The target is a response regulatory domain-containing protein from Streptomyces.

Target sequence: MPVDHRAARALRVLLEPPNPALALQLGLQPDIEVVRDPMARPAVALVEELAAVTALLADDPECRVLVLTGSAHPGLAEAALAAGAAGLVLRDGPVEELADSIRRASMGETVVDPALG

Starting minibinder: LTAEDVVEDLIYRLKKLAQAFKDALEEAVEEYKASKSPGALRDLIQTVKDVVREFRIQLGRIIRRFERLMREVQAQQ

Predicted starting complex, target first:
């Protein structure tokens, strides 16, 4: 197994607003790097409000934006997708599922957690 | 899977955790420095508590993974 996993380019992920505890969890994923600077052109951004989707896409239309929510709300997934988000995911779910959603979004998939759909 | 492989995995994960912990605390401090709100210090204190709690959780997961992998090594005897 001579593959150097440390040499592979990490997925750069922005948290808006900053969330140091979540950043710690995500930073333990071998292929994820949490960035603090939106000018670093993150591949994926995790946001807590729909307004942030519009704002981020205005500055970086290629960024994949996932909306984090604590619970299912009627119409939230549709509103997030209508704002241009790549999906809607649970804020408080297992970090492994969140990391998988980040990877899928970075590859161009639309991601809506089945529990939210 | 060897015992050496399992110890190397442990070292790798502990180093990653330490770096992620340091980065999270530095972020919390930078947010505090940027804040002008009257509650900024209280928010920093709460954030640091949250980061420390998460550190303890992740350290526990690393130790349990190490114990599980070492049992696998022993079972291959």
């Amino acid at each position: 197994m001579p593959v150097d996993h440390r040499a592979a380019r990490a997925l750069r992920v922005l948290l808006e607003p900053p969330n140091p505890a979540l950043a710690l969890q995500l930073g333990l994923q071998p292929d994820i790097e949490v960035v603090r600077d939106p000018m670093a052109r993150p591949a994926v951004a995790l946001v807590e409000e729909l307004a942030a989707v519009t704002a981020l896409l205005a500055d970086d239309p290629e960024c994949r934006v996932l909306v984090l929510t604590g619970s299912a709300h009627p119409g939230l997934a549709e509103a997030a997708l209508a704002a241009g988000a790549a999906g809607l995911v649970l804020r408080d779910g297992p970090v492994e599922e969140l990391a998988d959603s980040i990877r899928r979004a970075s590859m161009g998939e639309t991601v809506v957690d089945p529990a939210l759909g | 899977l060897t015992a050496e492989d399992v110890v190397e995995d442990l070292i790798y994960r502990l180093k990653k955790l330490a770096q992620a912990f340091k980065d999270a605390l530095e972020e919390a401090v930078e947010e505090y420095k940027a804040s002008k709100s009257p509650g900024a210090l209280r928010d920093l204190i709460q954030t640091v508590k949250d980061v420390v709690r998460e550190f303890r959780i992740q350290l526990g997961r690393i130790i349990r993974r190490f114990e599980r992998l070492m049992r696998e090594v022993q079972a291959q005897q």

All structures and binding changes here are computed by a structure prediction model, not measured.

With E31K in the binder's first helix, predicted affinity for the target falls. The glutamate rests against target P18, whereas the lysine finds no lasting partner. Binder A24 picks up a contact with target L24, but that apparently doesn't cover the loss.

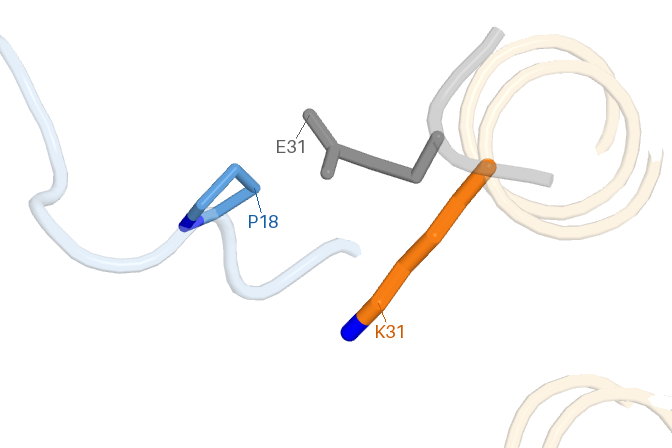
E31K beside target P18, with the old side chain in gray, the new one in orange and the target in blue. These views use one predicted model apiece and draw its polar contacts as dashes; the discussion ignores those that don't recur across predictions.

A mutant pairing E27K with R61Y should come out far behind the current lead, still the starting design. Binder E27 lies against target P20 and R36, while R61, on the second helix, forms a salt bridge with target E96. The mutant can't be placed reliably on the target. Putting a positive charge near R36 and removing one near E96 could both hurt.

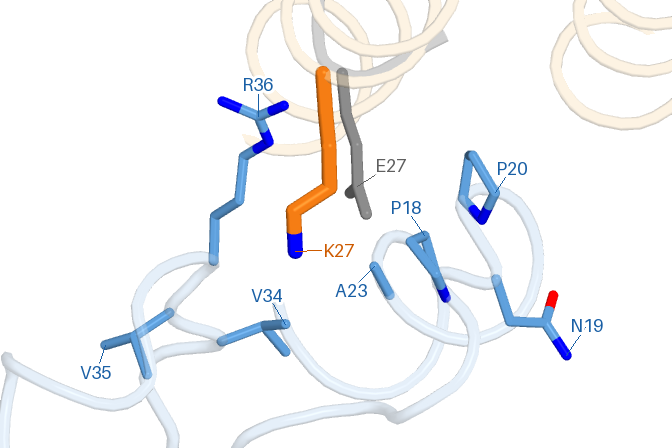
E27K and the surrounding target residues, including P18, P20 and R36.

With Y12Q and Q58V, the binder is predicted to hold the target much less firmly. Y12, on the first helix, only grazes target P30, and Q58, on the second, leans on target L28. No convincing bound arrangement emerges afterward, and the two swaps' effects can't be separated.

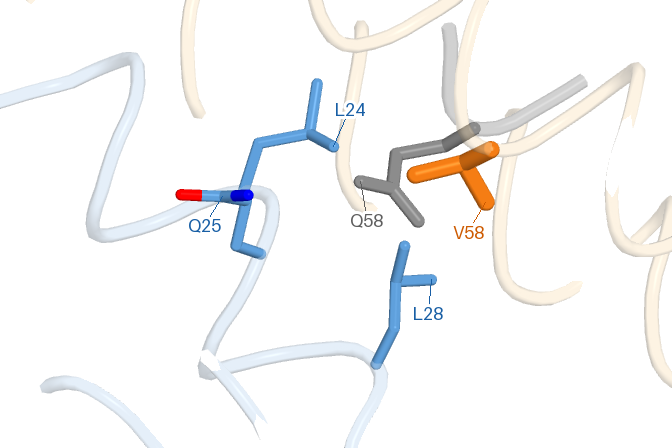
Q58V with target L24, Q25 and L28.

With A24W, computed affinity drops sharply. This first-helix alanine sits directly against target P20, and with tryptophan there the binder's position becomes uncertain. The likely reason is space: where a methyl group already reaches the target, a double ring has little room.

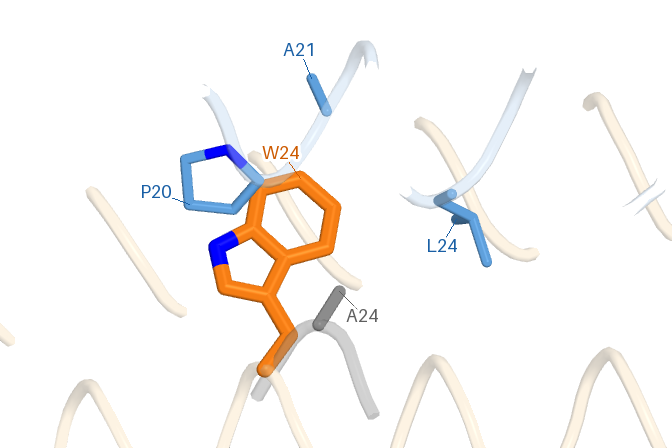
A24W with target P20, A21 and L24.

The binder with E27L is expected to outbind the current lead. Leucine keeps the glutamate's contacts with target P20 and R36 and adds P18, so its nonpolar surface may suit the proline rings. Its neighbors join in: binder A28 meets target P20, E30 touches target R36, and E26 forms a salt bridge with that arginine. E27L is carried forward.

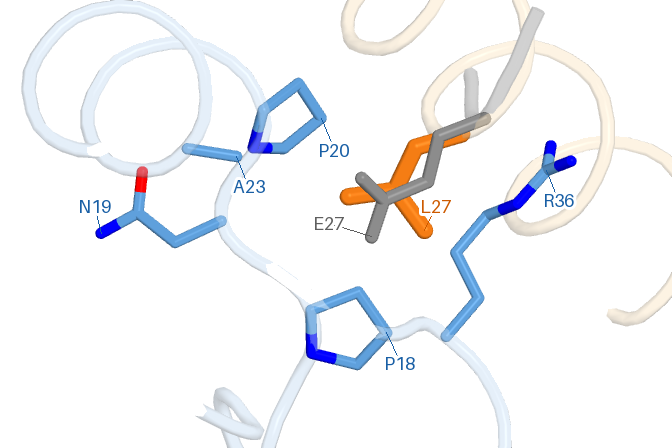
E27L among target residues including P18, P20 and R36.

With E31M and E54A introduced, modelled affinity rises substantially. Binder position 31 trades target P18 for P20, laying a flexible, nonpolar methionine against the ring. On the second helix, position 54 gives up a hydrogen bond to target Q25, but the alanine still touches that residue and also meets target A21. Some contacts go, including binder L17's with target L28 and those of E26 and L27 with target R36. Removing two charges may make the interface easier to bury, though neither swap can claim the gain alone. Both join the current lead.

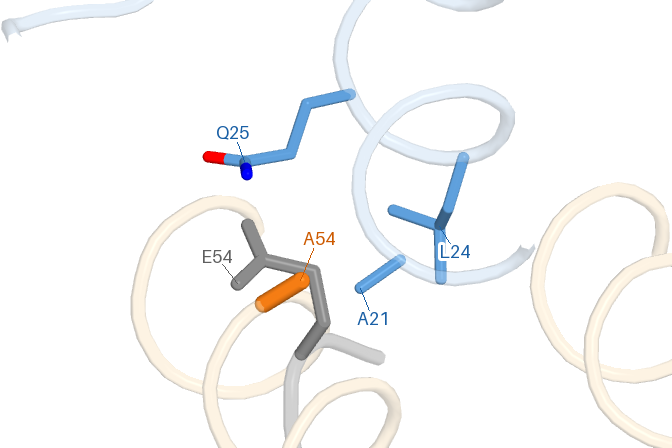
E54A with target A21, L24 and Q25.

Restoring the glutamate with L27E should leave the binder about level with the current lead. Position 27 keeps target P20, loses P18 and gains a salt bridge to R36, plausibly an even trade. Leucine's earlier advantage thus seems to depend on the residues around it. The lead keeps L27.

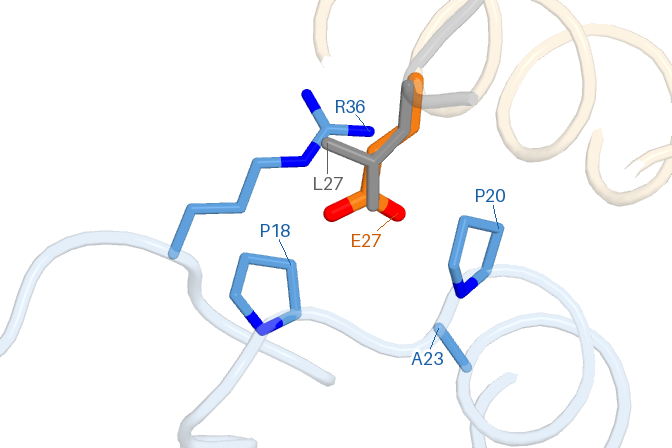
L27E with target P18, P20, A23 and R36.

With D9M and M31Y, both in the first helix, the binder's predicted grip is far weaker. Position 9 loses its contact with target V3. The tyrosine sits on target P18 instead of P20, while binder L27 leaves P18 and picks up target R36. A bulky, rigid ring may fit this spot less well than methionine, but D9M could share the blame.

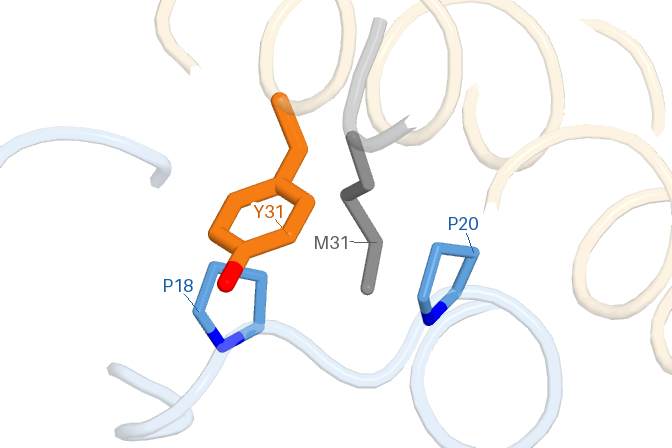
M31Y with target P18 and P20.

With A24S and L69P, expected affinity falls. Serine preserves the alanine's contacts with target P20 and L24 and adds hydrogen bonding to the target backbone, so the contacts don't explain the drop. Binder position 69 has no stable partner on the target before or after, but proline there could disrupt the second helix. Burying serine's hydroxyl may also carry a cost.

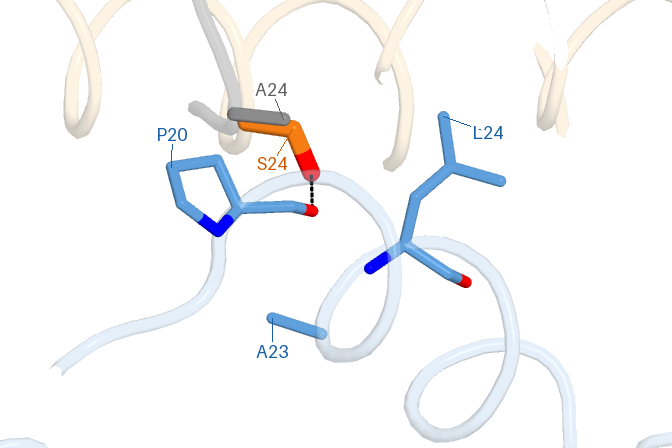
A24S with target P20, A23 and L24.

The mutant with Y12T and Q58I is predicted to underperform the current lead. Threonine loses the tyrosine's contact with target H5. Isoleucine still lies against target Q25 and L28, but can't make glutamine's hydrogen bond to Q25. Binder F21 and A24 also come away from target L24, so both polar and nonpolar losses may contribute.

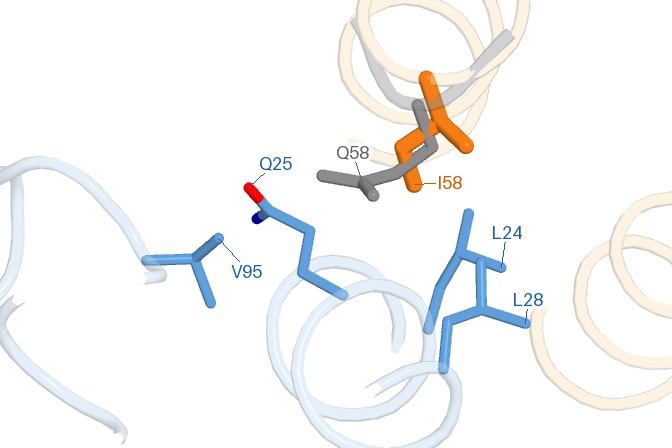
Q58I with target L24, Q25, L28 and V95.

With L27Q and T47F introduced, computed affinity holds about steady. Glutamine stays on target P20 and exchanges P18 for R36, much as glutamate does. On the second helix, phenylalanine touches target P20 just as threonine does, with no evident reward for its extra bulk. Neither swap is kept.

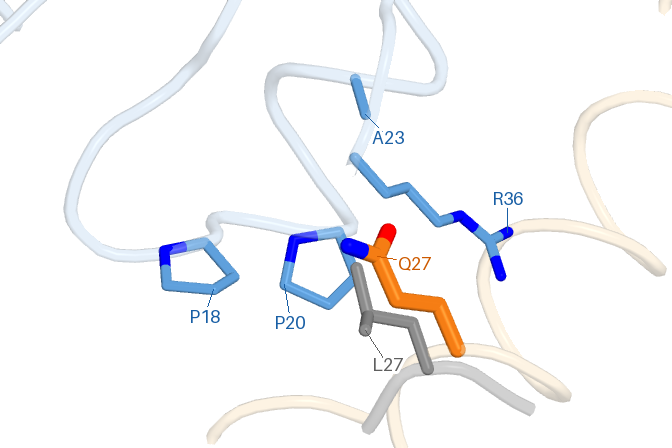
L27Q with target P18, P20, A23 and R36.

Combining L17Y and F21L should put the binder far behind the current lead. Both sit on the first helix, where F21 presses against target L24 and L17 just brushes target L24 and L28. The mutant yields no trustworthy complex to inspect. Adding a larger, more polar side chain at 17 while shrinking the one at 21 may spoil the fit against these leucines.

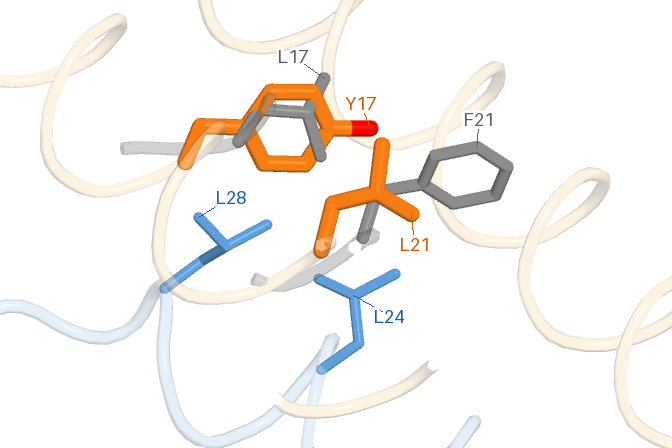
L17Y and F21L with target L24 and L28.

With A20P and R61H, the modelled hold on the target is much looser. Binder A20 lightly touches target L24 and L28, and R61 pairs with target E96. After the swaps, it is unclear where the binder sits. Either could be responsible: proline tends to kink a helix, and histidine, shorter and mostly uncharged, is a poor substitute for arginine in a salt bridge.

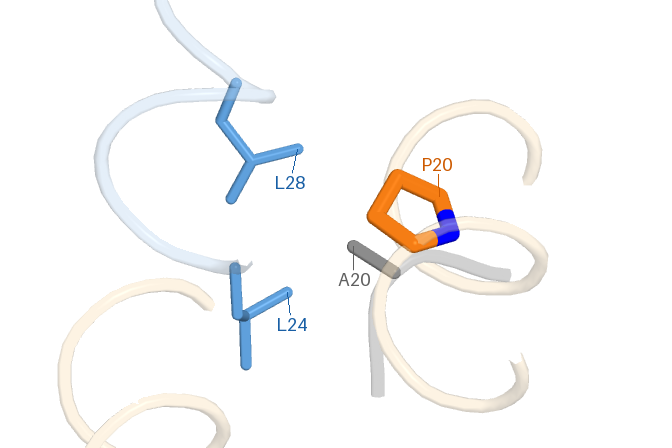
The binder's A20P swap with target L24 and L28.

With Y12R and L27V, predicted affinity stays roughly where it is. Position 12 lets go of target H5, valine keeps target P20 while trading P18 for R36, and binder K16 settles against target L28. Unless the effects cancel, this suggests that the H5 contact is dispensable and position 27 is accommodating. The current lead stands.

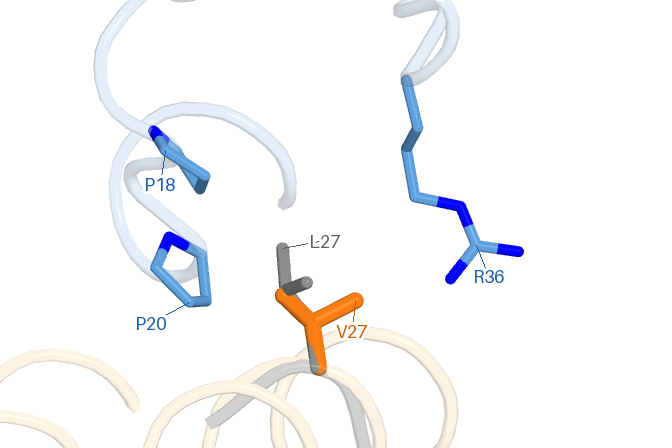
L27V with target P18, P20 and R36.

The binder with Q58E and R61K is expected to outbind the current lead. Glutamate, nearly the same shape as glutamine, keeps the hydrogen bond to target Q25 and the contacts with Q25 and L28. Lysine keeps the salt bridge to target E96, though without arginine's additional packing. Such similar contacts don't reveal why the pair helps or which swap matters more. Both are carried forward.

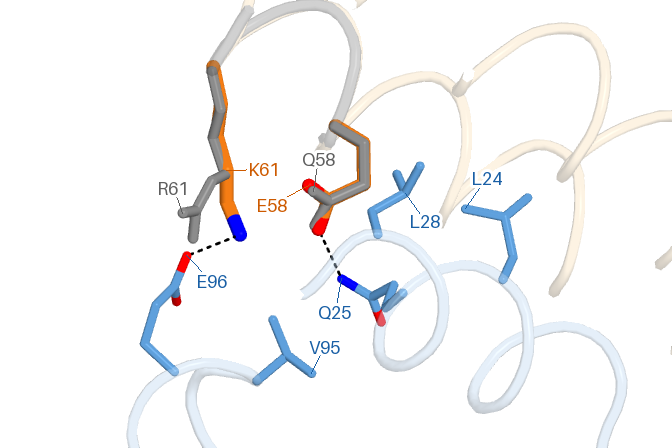
Q58E and R61K with target residues including Q25, L28 and E96.

With D9L introduced, modelled affinity is essentially unchanged. In the current lead, the aspartate only skims target V3, and leucine makes no persistent contact. The swap isn't kept, but its neutrality hints that M31Y is the more damaging half of the earlier pairing with D9M.

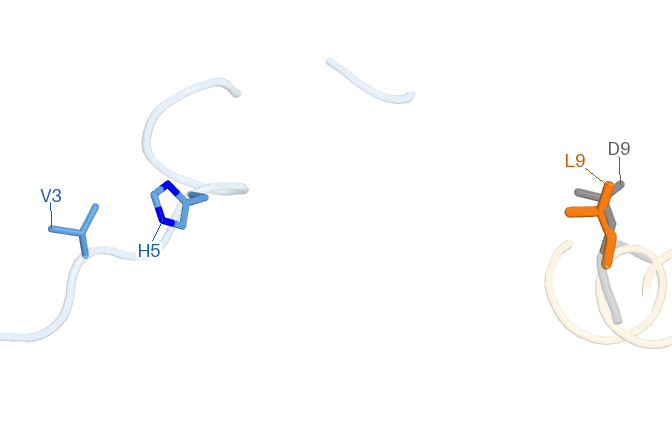
D9L with target V3 and H5.

A mutant carrying L1I and E58T should come out behind the current lead. Position 1, in the loop at the binder's tip, has no settled contact either way. At 58, the shorter threonine loses the hydrogen bond to target Q25 and scarcely reaches target L24, Q25 and L28. That makes E58T the likelier cause.

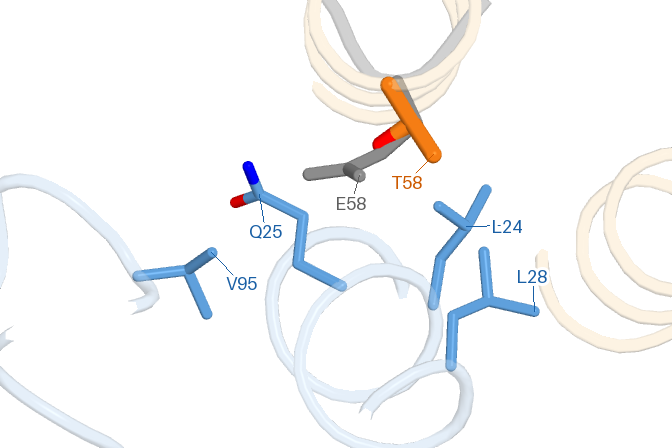
E58T with target L24, Q25, L28 and V95.

With D23T and E30D in the first helix, the binder is predicted to hold the target less firmly. Position 23 goes from no regular contact to a faint one with target V34 and R36, and position 30 keeps its salt bridge to R36. Elsewhere, binder K16 gains hydrogen bonds to the backbone of target G27 and Q29, but V51 and A54 leave target A21, and A54 also leaves Q25. Perhaps the binder shifts to keep the bridge with a shorter side chain, at the second helix's expense.

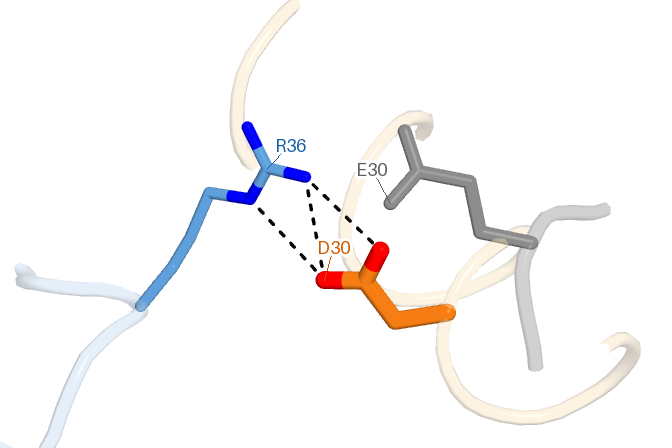
E30D with target R36.

With L1P and E67I, computed affinity stays about the same. Neither the binder's tip nor position 67, late in the second helix, engages the target consistently before or after. Proline is probably harmless at the start of the chain, where it has no helix to interrupt. Neither swap is adopted.

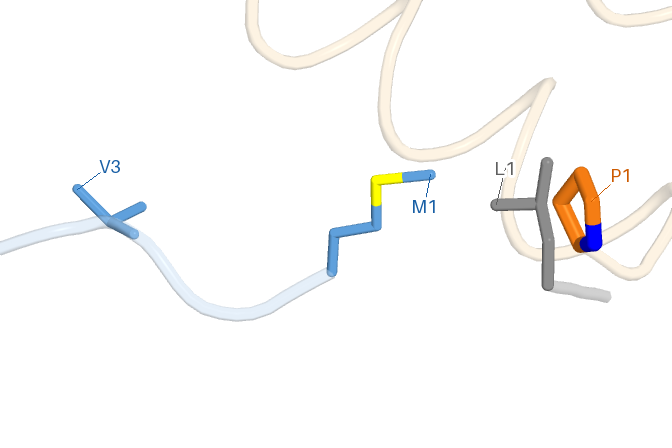
L1P with target M1 and V3.

The best design of the series carries E27L, E31M, E54A, Q58E and R61K. It is predicted to bind far better than the start, and its interface is modelled with confidence.

Its sequence is: LTAEDVVEDLIYRLKKLAQAFKDALELAVEMYKASKSPGALRDLIQTVKDVVRAFRIELGKIIRRFERLMREVQAQQ

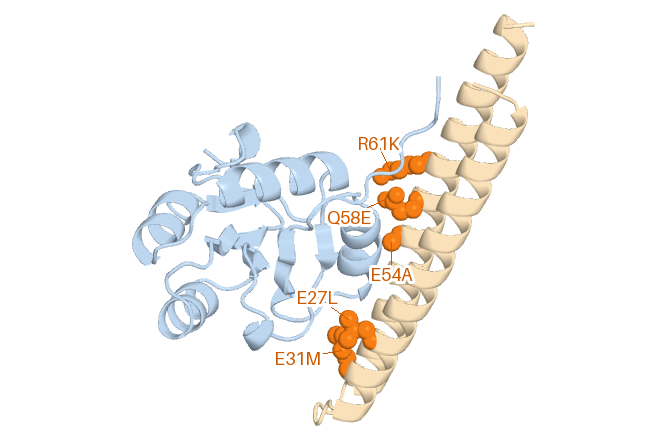
The whole final complex, with the target in pale blue, the binder in pale orange and the side chains that differ from the start as orange spheres.

For this target, the predictions favor a mostly nonpolar face covering its P18, P20, A21, L24 and L28. Binder A24, L27, M31, T47 and V51 gather around target P20, with M31 also reaching P18, while binder A20 and F21 lie against target L24. Small side chains seem to suit the close approaches, with alanine preferred at binder position 24. Alanine at 54 and a flexible methionine at 31 together give the largest predicted gain. With those in place, position 27 is forgiving, accepting glutamate and, in paired swaps, glutamine or valine.

Around that face, the predictions favor polar side chains with the charge and reach to meet their partners: glutamate at binder position 30 for target R36, glutamate at 58 to hydrogen bond with target Q25 while resting on L28, and lysine or arginine at 61 for target E96. Binder positions 1, 9 and 67 appear to matter little.

The clearest things to avoid in the binder are tryptophan at 24 and lysine at 31, each of which lowers predicted affinity alone. Paired swaps also argue, less directly, against proline inside either helix, tyrosine at 31, disturbing L17 and F21 together, giving up the positive charge at 61, and putting a beta-branched valine, isoleucine or threonine at 58.